Mutations in a minibinder against ubiquitin-like modifier HUB1

The target is the ubiquitin-like modifier HUB1: MALIEIIANDRLGQKVRVKCDSEDTVGDLKKLIAAQTGTKAEKIVLKKWYTIYKDHITLADYEINDGMSLEMQ

The starting minibinder is: SPEEEEEIRIAQFMVEDYFRGGDEFAARLFPASRRRLEEEIAAKKRRFRAIAGDADLLNALVRDLMDLSDELIAQNEAELAAQ

All structures and binding effects described here are predictions, and none has been measured.

Round 1. The starting design, the first reference, receives Met14Trp in helix 1 and Ser69Tyr and Asp70Tyr in helix 3. Met14 lies against target Asn9, Lys15 and Ser69, binder Ser69 touches target Trp49, and Asp70 forms salt bridges with target Arg11 and Lys47. The predicted outcome is a loss of affinity. The variant cannot be placed reliably on the target. Crowding by the aromatic rings and removal of the acid are both plausible causes.

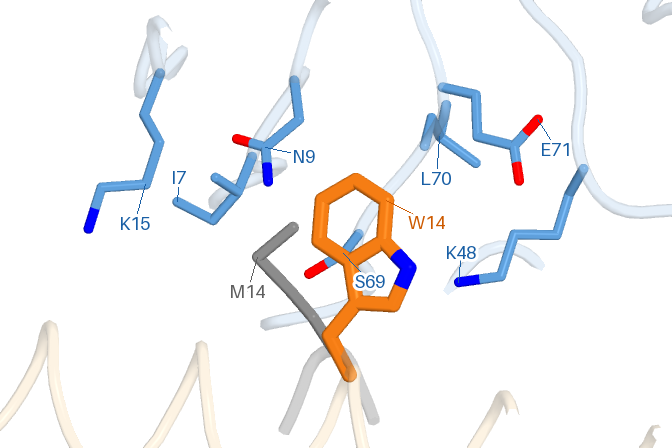
Met14Trp, with the old side chain in gray, the new one in orange, and target residues including Asn9, Lys15 and Ser69 in blue. Only one of the repeated predictions is pictured each time, with dashes for its possible hydrogen bonds; some don't hold up in repeat predictions, and the text doesn't count them.

Round 2. The binder mutations are Asp17Tyr and Tyr18Leu in helix 1 and Arg63Glu in helix 3. Asp17 pairs with target Lys48, touches Met68 and hydrogen-bonds to target Ser69. Tyr18 rests against target Lys48, Trp49 and Glu71, hydrogen-bonding to the last, while Arg63 grazes target Arg11. Modelling suggests a worse binder. No dependable binding mode emerges, possibly because neighbouring polar anchors on helix 1 disappear together.

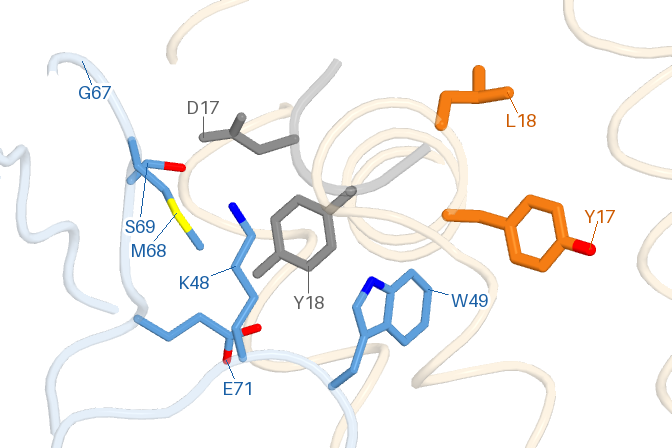
Tyr18Leu and Asp17Tyr, overlaid on the reference pose near target Lys48, Trp49, Ser69 and Glu71.

Round 3. Tyr18Leu is paired with Asp67Asn in binder helix 3. The tyrosine contacts target Lys48, Trp49 and Glu71, and the aspartate forms a salt bridge with target Arg11. With this pair, predicted binding gets worse. The new contacts are uncertain, but leucine lacks the hydroxyl suited to target Glu71 and asparagine lacks the charge suited to Arg11, so either could contribute.

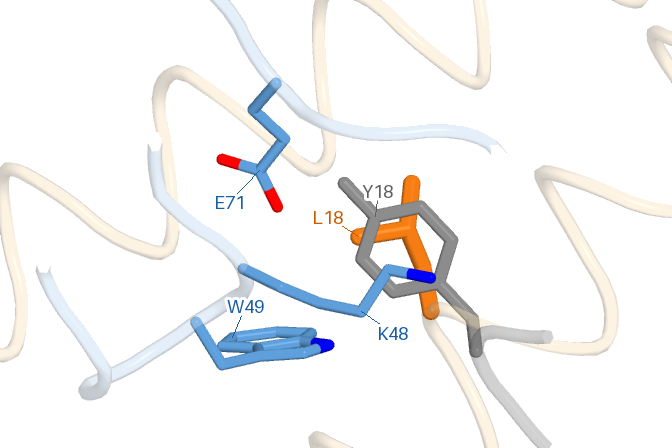
Tyr18Leu beside target Lys48, Trp49 and Glu71.

Round 4. Binder helix 1 takes Asp17Phe, Tyr18Arg and Phe25Leu. Asp17 and Tyr18 both engage target Lys48, and Phe25 lies against target Trp49 and Tyr50. The computed result is lower affinity. The complex has no well-defined arrangement. Removing an acid and adding a positive charge near target Lys48 may be unfavourable, as may losing the ring at binder position 25.

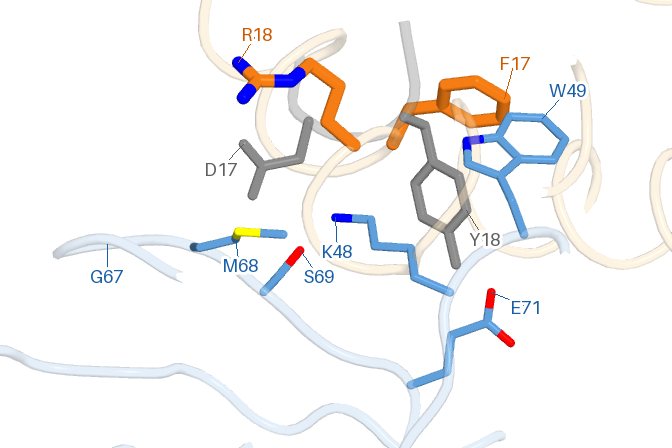
Tyr18Arg and Asp17Phe, overlaid on the reference pose near target Lys48, Trp49, Met68 and Glu71.

Round 5. Met14Val and Tyr18Pro replace the binder residues that cover target Asn9, Lys15 and Ser69 and target Lys48, Trp49 and Glu71, respectively. The variant is expected to be a poorer binder. Its position on the target is unresolved. Valine has a low helix propensity and proline lacks a backbone amide hydrogen, so helix 1 itself may suffer.

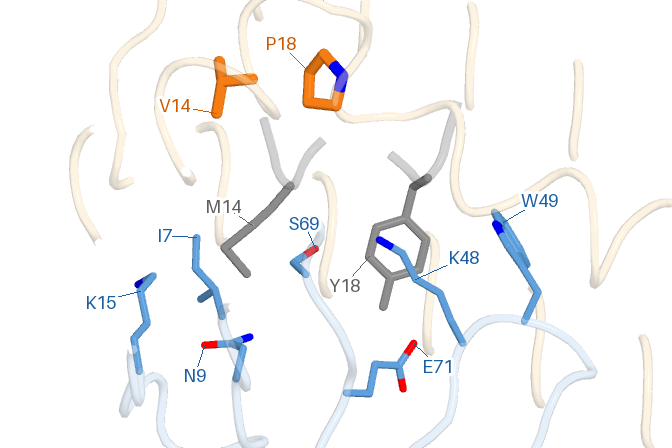
Met14Val and Tyr18Pro, overlaid on the reference pose near target Asn9, Lys15, Lys48 and Trp49.

Round 6. Gly21Arg adds a long side chain to binder helix 1, where glycine only brushes target Trp49. Here, predicted binding stays about where it was, and the mutation is not kept. The arginine reaches target Met68, but this contact may be too peripheral to repay the cost of ordering a flexible side chain.

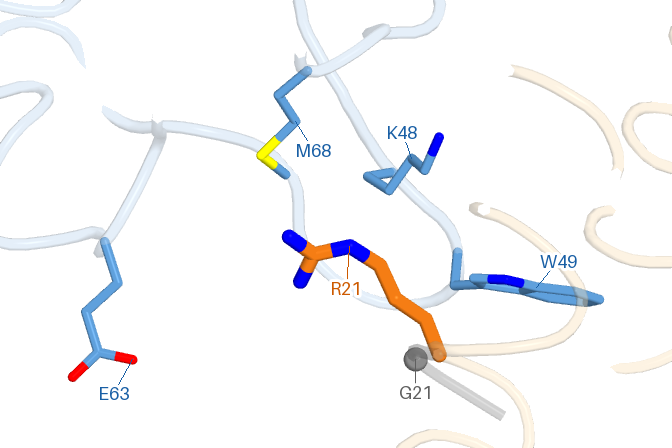
Gly21Arg with target Lys48, Trp49, Glu63 and Met68.

Round 7. The binder receives Tyr18Asp, Phe25Trp and Ser69Val, all at positions that touch target Trp49. The prediction is a loss of affinity. No trustworthy placement is found. Aspartate would bring a negative charge toward target Glu71, and the other mutations could disturb the fit around target Trp49, but their effects cannot be separated.

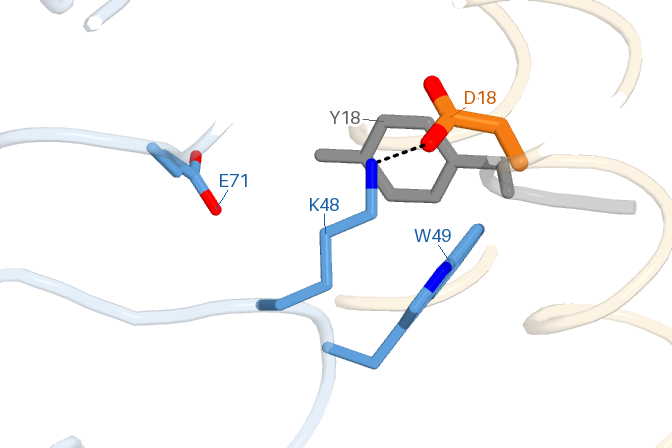
Tyr18Asp beside target Lys48, Trp49 and Glu71.

Round 8. The binder mutations are Phe13His in helix 1, Leu29Met in the following loop and Met66Ile in helix 3. Phe13 has no stable partner, Leu29 touches target Tyr50, and Met66 meets target Arg11 and Glu71. The change is modelled as roughly neutral and is not carried forward. His13 hydrogen-bonds to the backbone of target Gly67, Ile66 lies against target Asn9 and Glu71, and binder Ser69 gains hydrogen bonds to target Trp49 and Glu71. Binder positions 29 and 37 lose their contacts, so gains and losses may cancel.

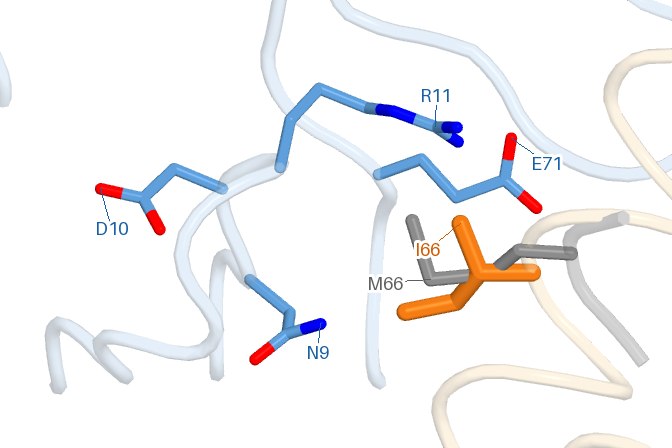
Met66Ile with target Asn9, Asp10, Arg11 and Glu71.

Round 9. Met14Glu alone replaces the binder methionine lying against target Asn9, Lys15 and Ser69. Predicted binding to the target gets better, and this variant becomes the reference. Glu14 forms a salt bridge with target Lys15 and hydrogen bonds with target Asn9 and Ser69, although binder Asp17 gives up its bonds to that serine. A carboxylate probably suits this polar, positively charged patch better than a hydrophobic side chain does.

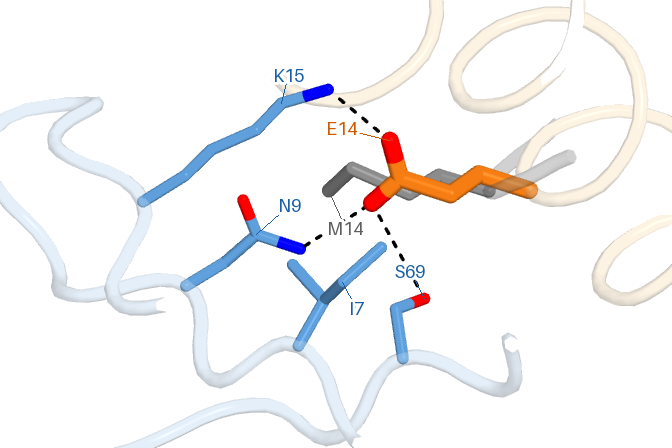
Met14Glu with target Ile7, Asn9, Lys15 and Ser69.

Round 10. Phe25Tyr adds a hydroxyl to the binder ring that rests on target Trp49 and Tyr50. The predicted outcome is reduced affinity. Tyrosine keeps both partners, while binder Ile10 loses contact with target Ile7. The hydroxyl may be costly to bury, although the local contacts offer no clear explanation.

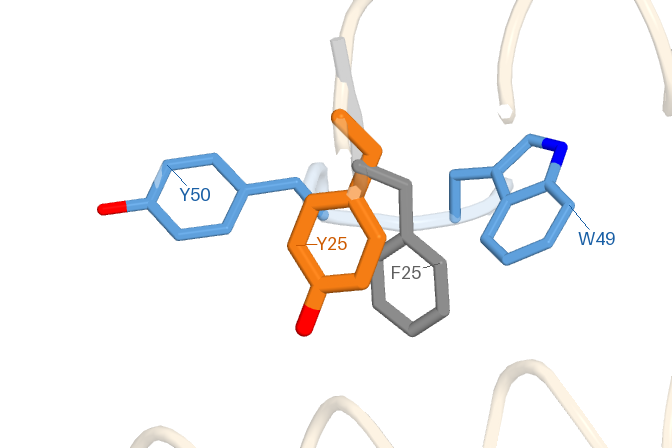
Phe25Tyr against target Trp49 and Tyr50.

Round 11. Glu14Gln is combined with Arg28Val in binder helix 1 and Ile73Trp in helix 3. Glu14 engages target Asn9, Lys15 and Ser69, and the other two residues touch target Tyr50. The models point to a weaker binder. Val28 and Trp73 still reach that tyrosine, and Gln14 retains the hydrogen bonds but loses the salt bridge to target Lys15. This fits a role for the negative charge without isolating it.

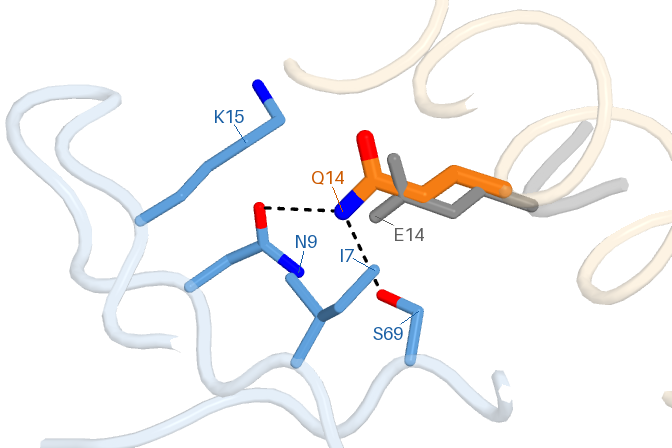
Glu14Gln with target Ile7, Asn9, Lys15 and Ser69.

Round 12. The binder takes Tyr18Thr and Arg63Gly. Tyr18 contacts target Lys48, Trp49 and Glu71, whereas Arg63 only skims target Arg11. For this pair, computed binding gets far worse. No reliable complex is obtained. Threonine is probably too short to replace the tyrosine's contacts, and glycine may also loosen helix 3.

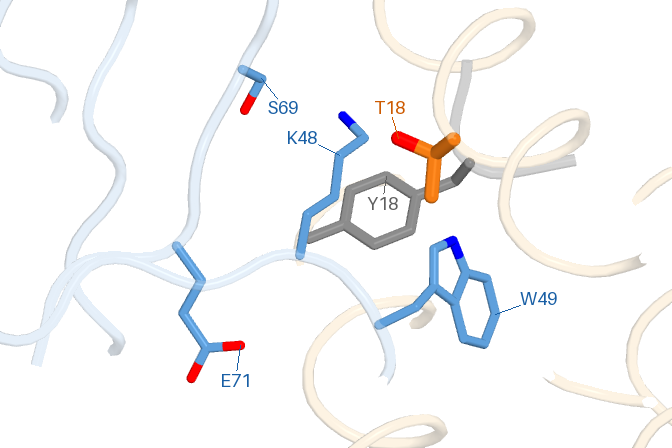
Tyr18Thr with target Lys48, Trp49, Ser69 and Glu71.

Round 13. Leu72Ile alters a residue in binder helix 3 that has no lasting target contact. A loss of affinity is predicted. Ile72 reaches target Tyr50, but binder Ile10 leaves target Ile7, and binder Glu14 cedes target Ser69 to binder Asp17. Branching close to the backbone may shift how the binder sits, outweighing the local gain.

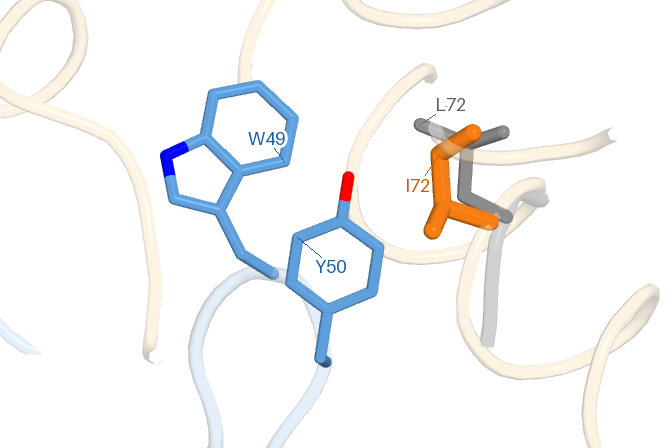
Leu72Ile near target Trp49 and Tyr50, with the old binder overlaid on the new pose.

Round 14. Glu14Pro replaces the binder acid that bonds to target Asn9, Lys15 and Ser69. The variant is expected to be a far worse binder. Its binding mode is undefined. Proline cannot supply those polar bonds and probably also distorts the middle of helix 1.

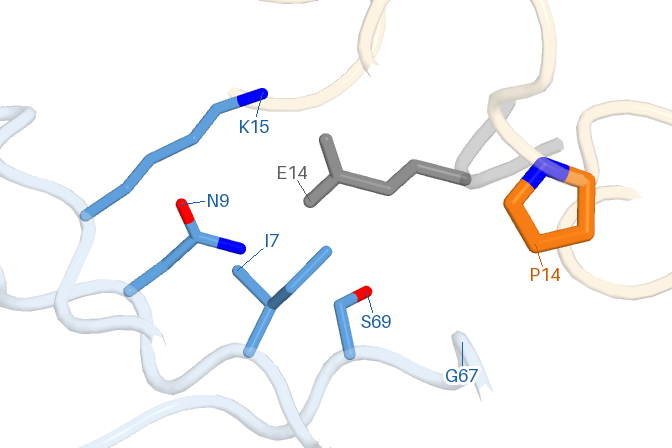
Glu14Pro, overlaid on the reference pose near target Asn9, Lys15 and Ser69.

Round 15. Ser69Arg enlarges the small residue in binder helix 3 that sits against target Trp49. With this mutation, predicted binding gets much worse. The binder no longer has a dependable placement. Space beside the tryptophan is probably limited, which also fits the combinations containing tyrosine or valine here.

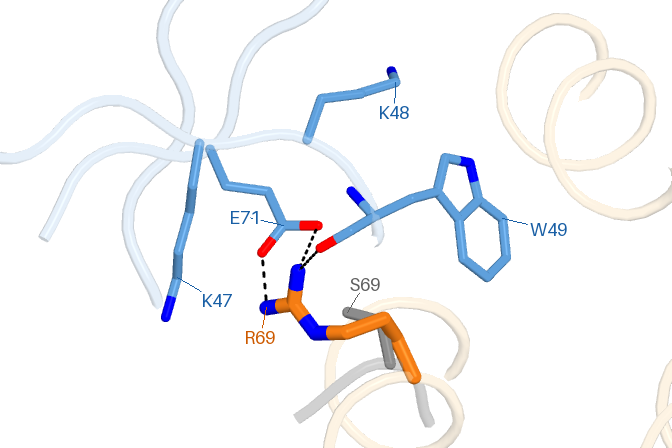
Binder Ser69Arg with target Lys47, Lys48, Trp49 and Glu71.

Round 16. Leu37Ile in binder helix 2 accompanies Asp70His. Leu37 touches target Trp49, and Asp70 bridges target Arg11 and Lys47 while lying near the like-charged Glu71. The computed outcome is a loss of affinity. His70 hydrogen-bonds to target Glu71 but forms neither salt bridge, and Ile37 leaves target Trp49 as binder Leu72 and Ile73 meet it. The salt bridges may be worth more than relief from the repulsion, though neither mutation is tested alone.

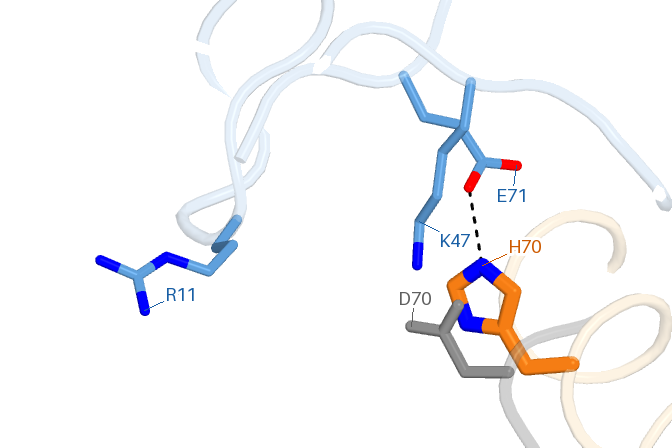
Asp70His with target Arg11, Lys47 and Glu71.

Round 17. Gly22Ala, Leu37Lys and Leu80Glu alter binder helices 1, 2 and 3, respectively. Gly22 grazes target Trp49, Leu37 rests against it, and Leu80 has no persistent contact. Modelling indicates a far better binder, which becomes the reference. Ala22 still only grazes the tryptophan, and neither new charged residue holds a target contact. Elsewhere, binder Leu72 and Ile73 meet target Trp49 and binder Ile10 meets target Arg17, while binder Phe13 and Arg28 lose their contacts. Direct interactions do not explain the size of the gain. A steadier helix 1 or repacked helices could contribute, but no single mutation can be credited.

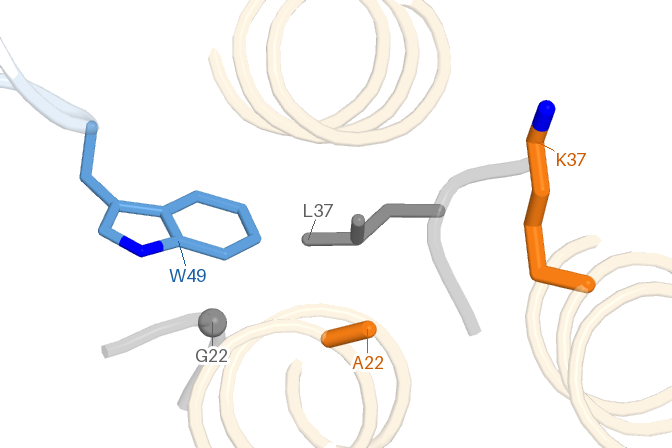
Gly22Ala and Leu37Lys with target Trp49.

Round 18. Phe25Tyr is combined with Phe30Leu in the binder loop. Phe25 lies on target Trp49 and Tyr50, while Phe30 has no consistent target partner. Predicted binding gets worse for this pair. Tyr25 keeps the same neighbours and Leu30 gains none, so the contacts leave the decline unexplained. The result agrees with round 10 in disfavouring the hydroxyl, although the loop mutation may contribute.

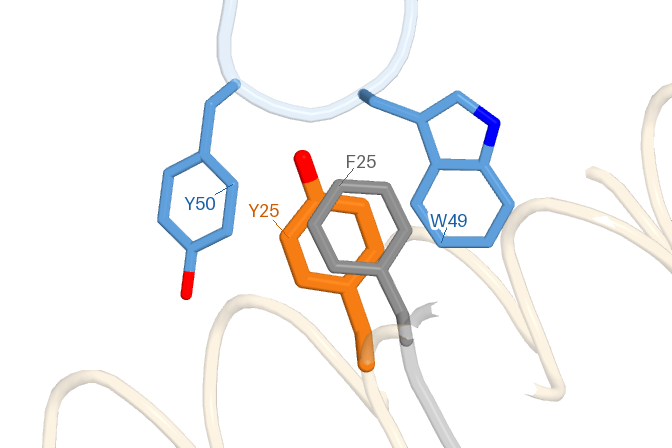
Phe25Tyr beside target Trp49 and Tyr50.

Round 19. Ala50Glu in binder helix 2 is paired with Arg63Gln. Ala50 makes no regular target contact, and Arg63 now lies against target Gly13. The predicted outcome is a gain of affinity, and both mutations are kept. Gln63 retains that contact and adds a hydrogen bond to the backbone of target Asp10, while Glu50 finds no partner. The new bond and reduced positive charge near target Arg11 are plausible reasons, but an indirect effect of Glu50 cannot be excluded.

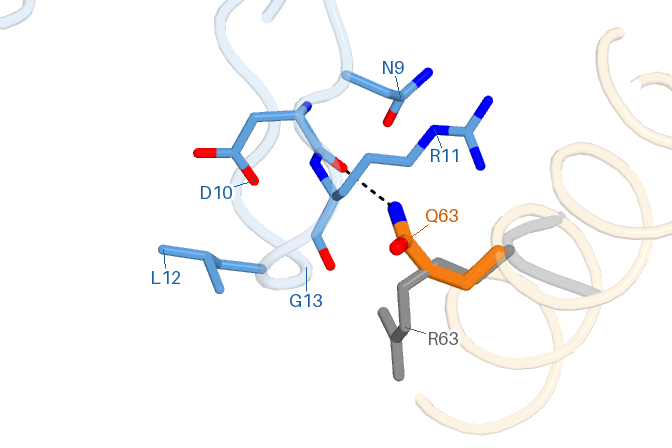
Arg63Gln with target Asp10, Arg11, Leu12 and Gly13.

The best design overall carries Met14Glu, Gly22Ala, Leu37Lys, Ala50Glu, Arg63Gln and Leu80Glu. It is predicted to bind far better than the starting design, with a confidently modelled interface. Its sequence is: SPEEEEEIRIAQFEVEDYFRGADEFAARLFPASRRRKEEEIAAKKRRFREIAGDADLLNALVQDLMDLSDELIAQNEAEEAAQ

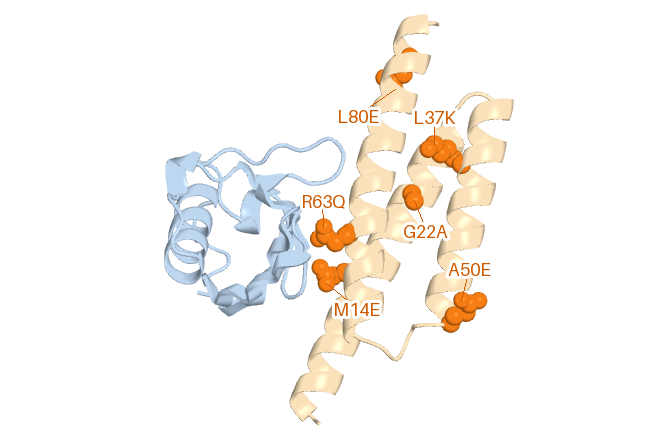
The whole final complex, with the target in pale blue, the binder in pale orange and side chains that differ from the start as orange spheres.

Against HUB1, the predictions favour a binder whose helices 1 and 3 present acids to the target's basic residues. The clearest case is binder Glu14, which meets target Lys15 and Asn9. Binder Glu6, Asp17 and Asp67 pair with target Arg17, Lys48 and Arg11, respectively, and binder Asp70 bridges target Arg11 and Lys47, although their individual contributions are untested. Neutral amides at binder positions 59 and 63 add hydrogen bonds to target Lys15 and the Asp10 backbone.

Around target Trp49 and Tyr50, the models favour close aromatic and aliphatic packing from binder Tyr18, Phe25, Leu72 and Ile73, with a small serine at binder position 69. Tyr18 also hydrogen-bonds to target Glu71, and every variant lacking it is predicted to bind worse, though each carries other mutations. Binder Ile10 and Met66 supply further packing. Ala22, Lys37 and Glu80 are favoured as a set in the binder, as are Glu50 and Gln63.

The predictions argue against proline at binder position 14, an added hydroxyl at 25, arginine at 69 and isoleucine at 72. More tentatively, they disfavour other enlargements at 69 and removal of the acids that form salt bridges. An added contact does not by itself improve predicted binding, so each mutation is best judged across the whole interface.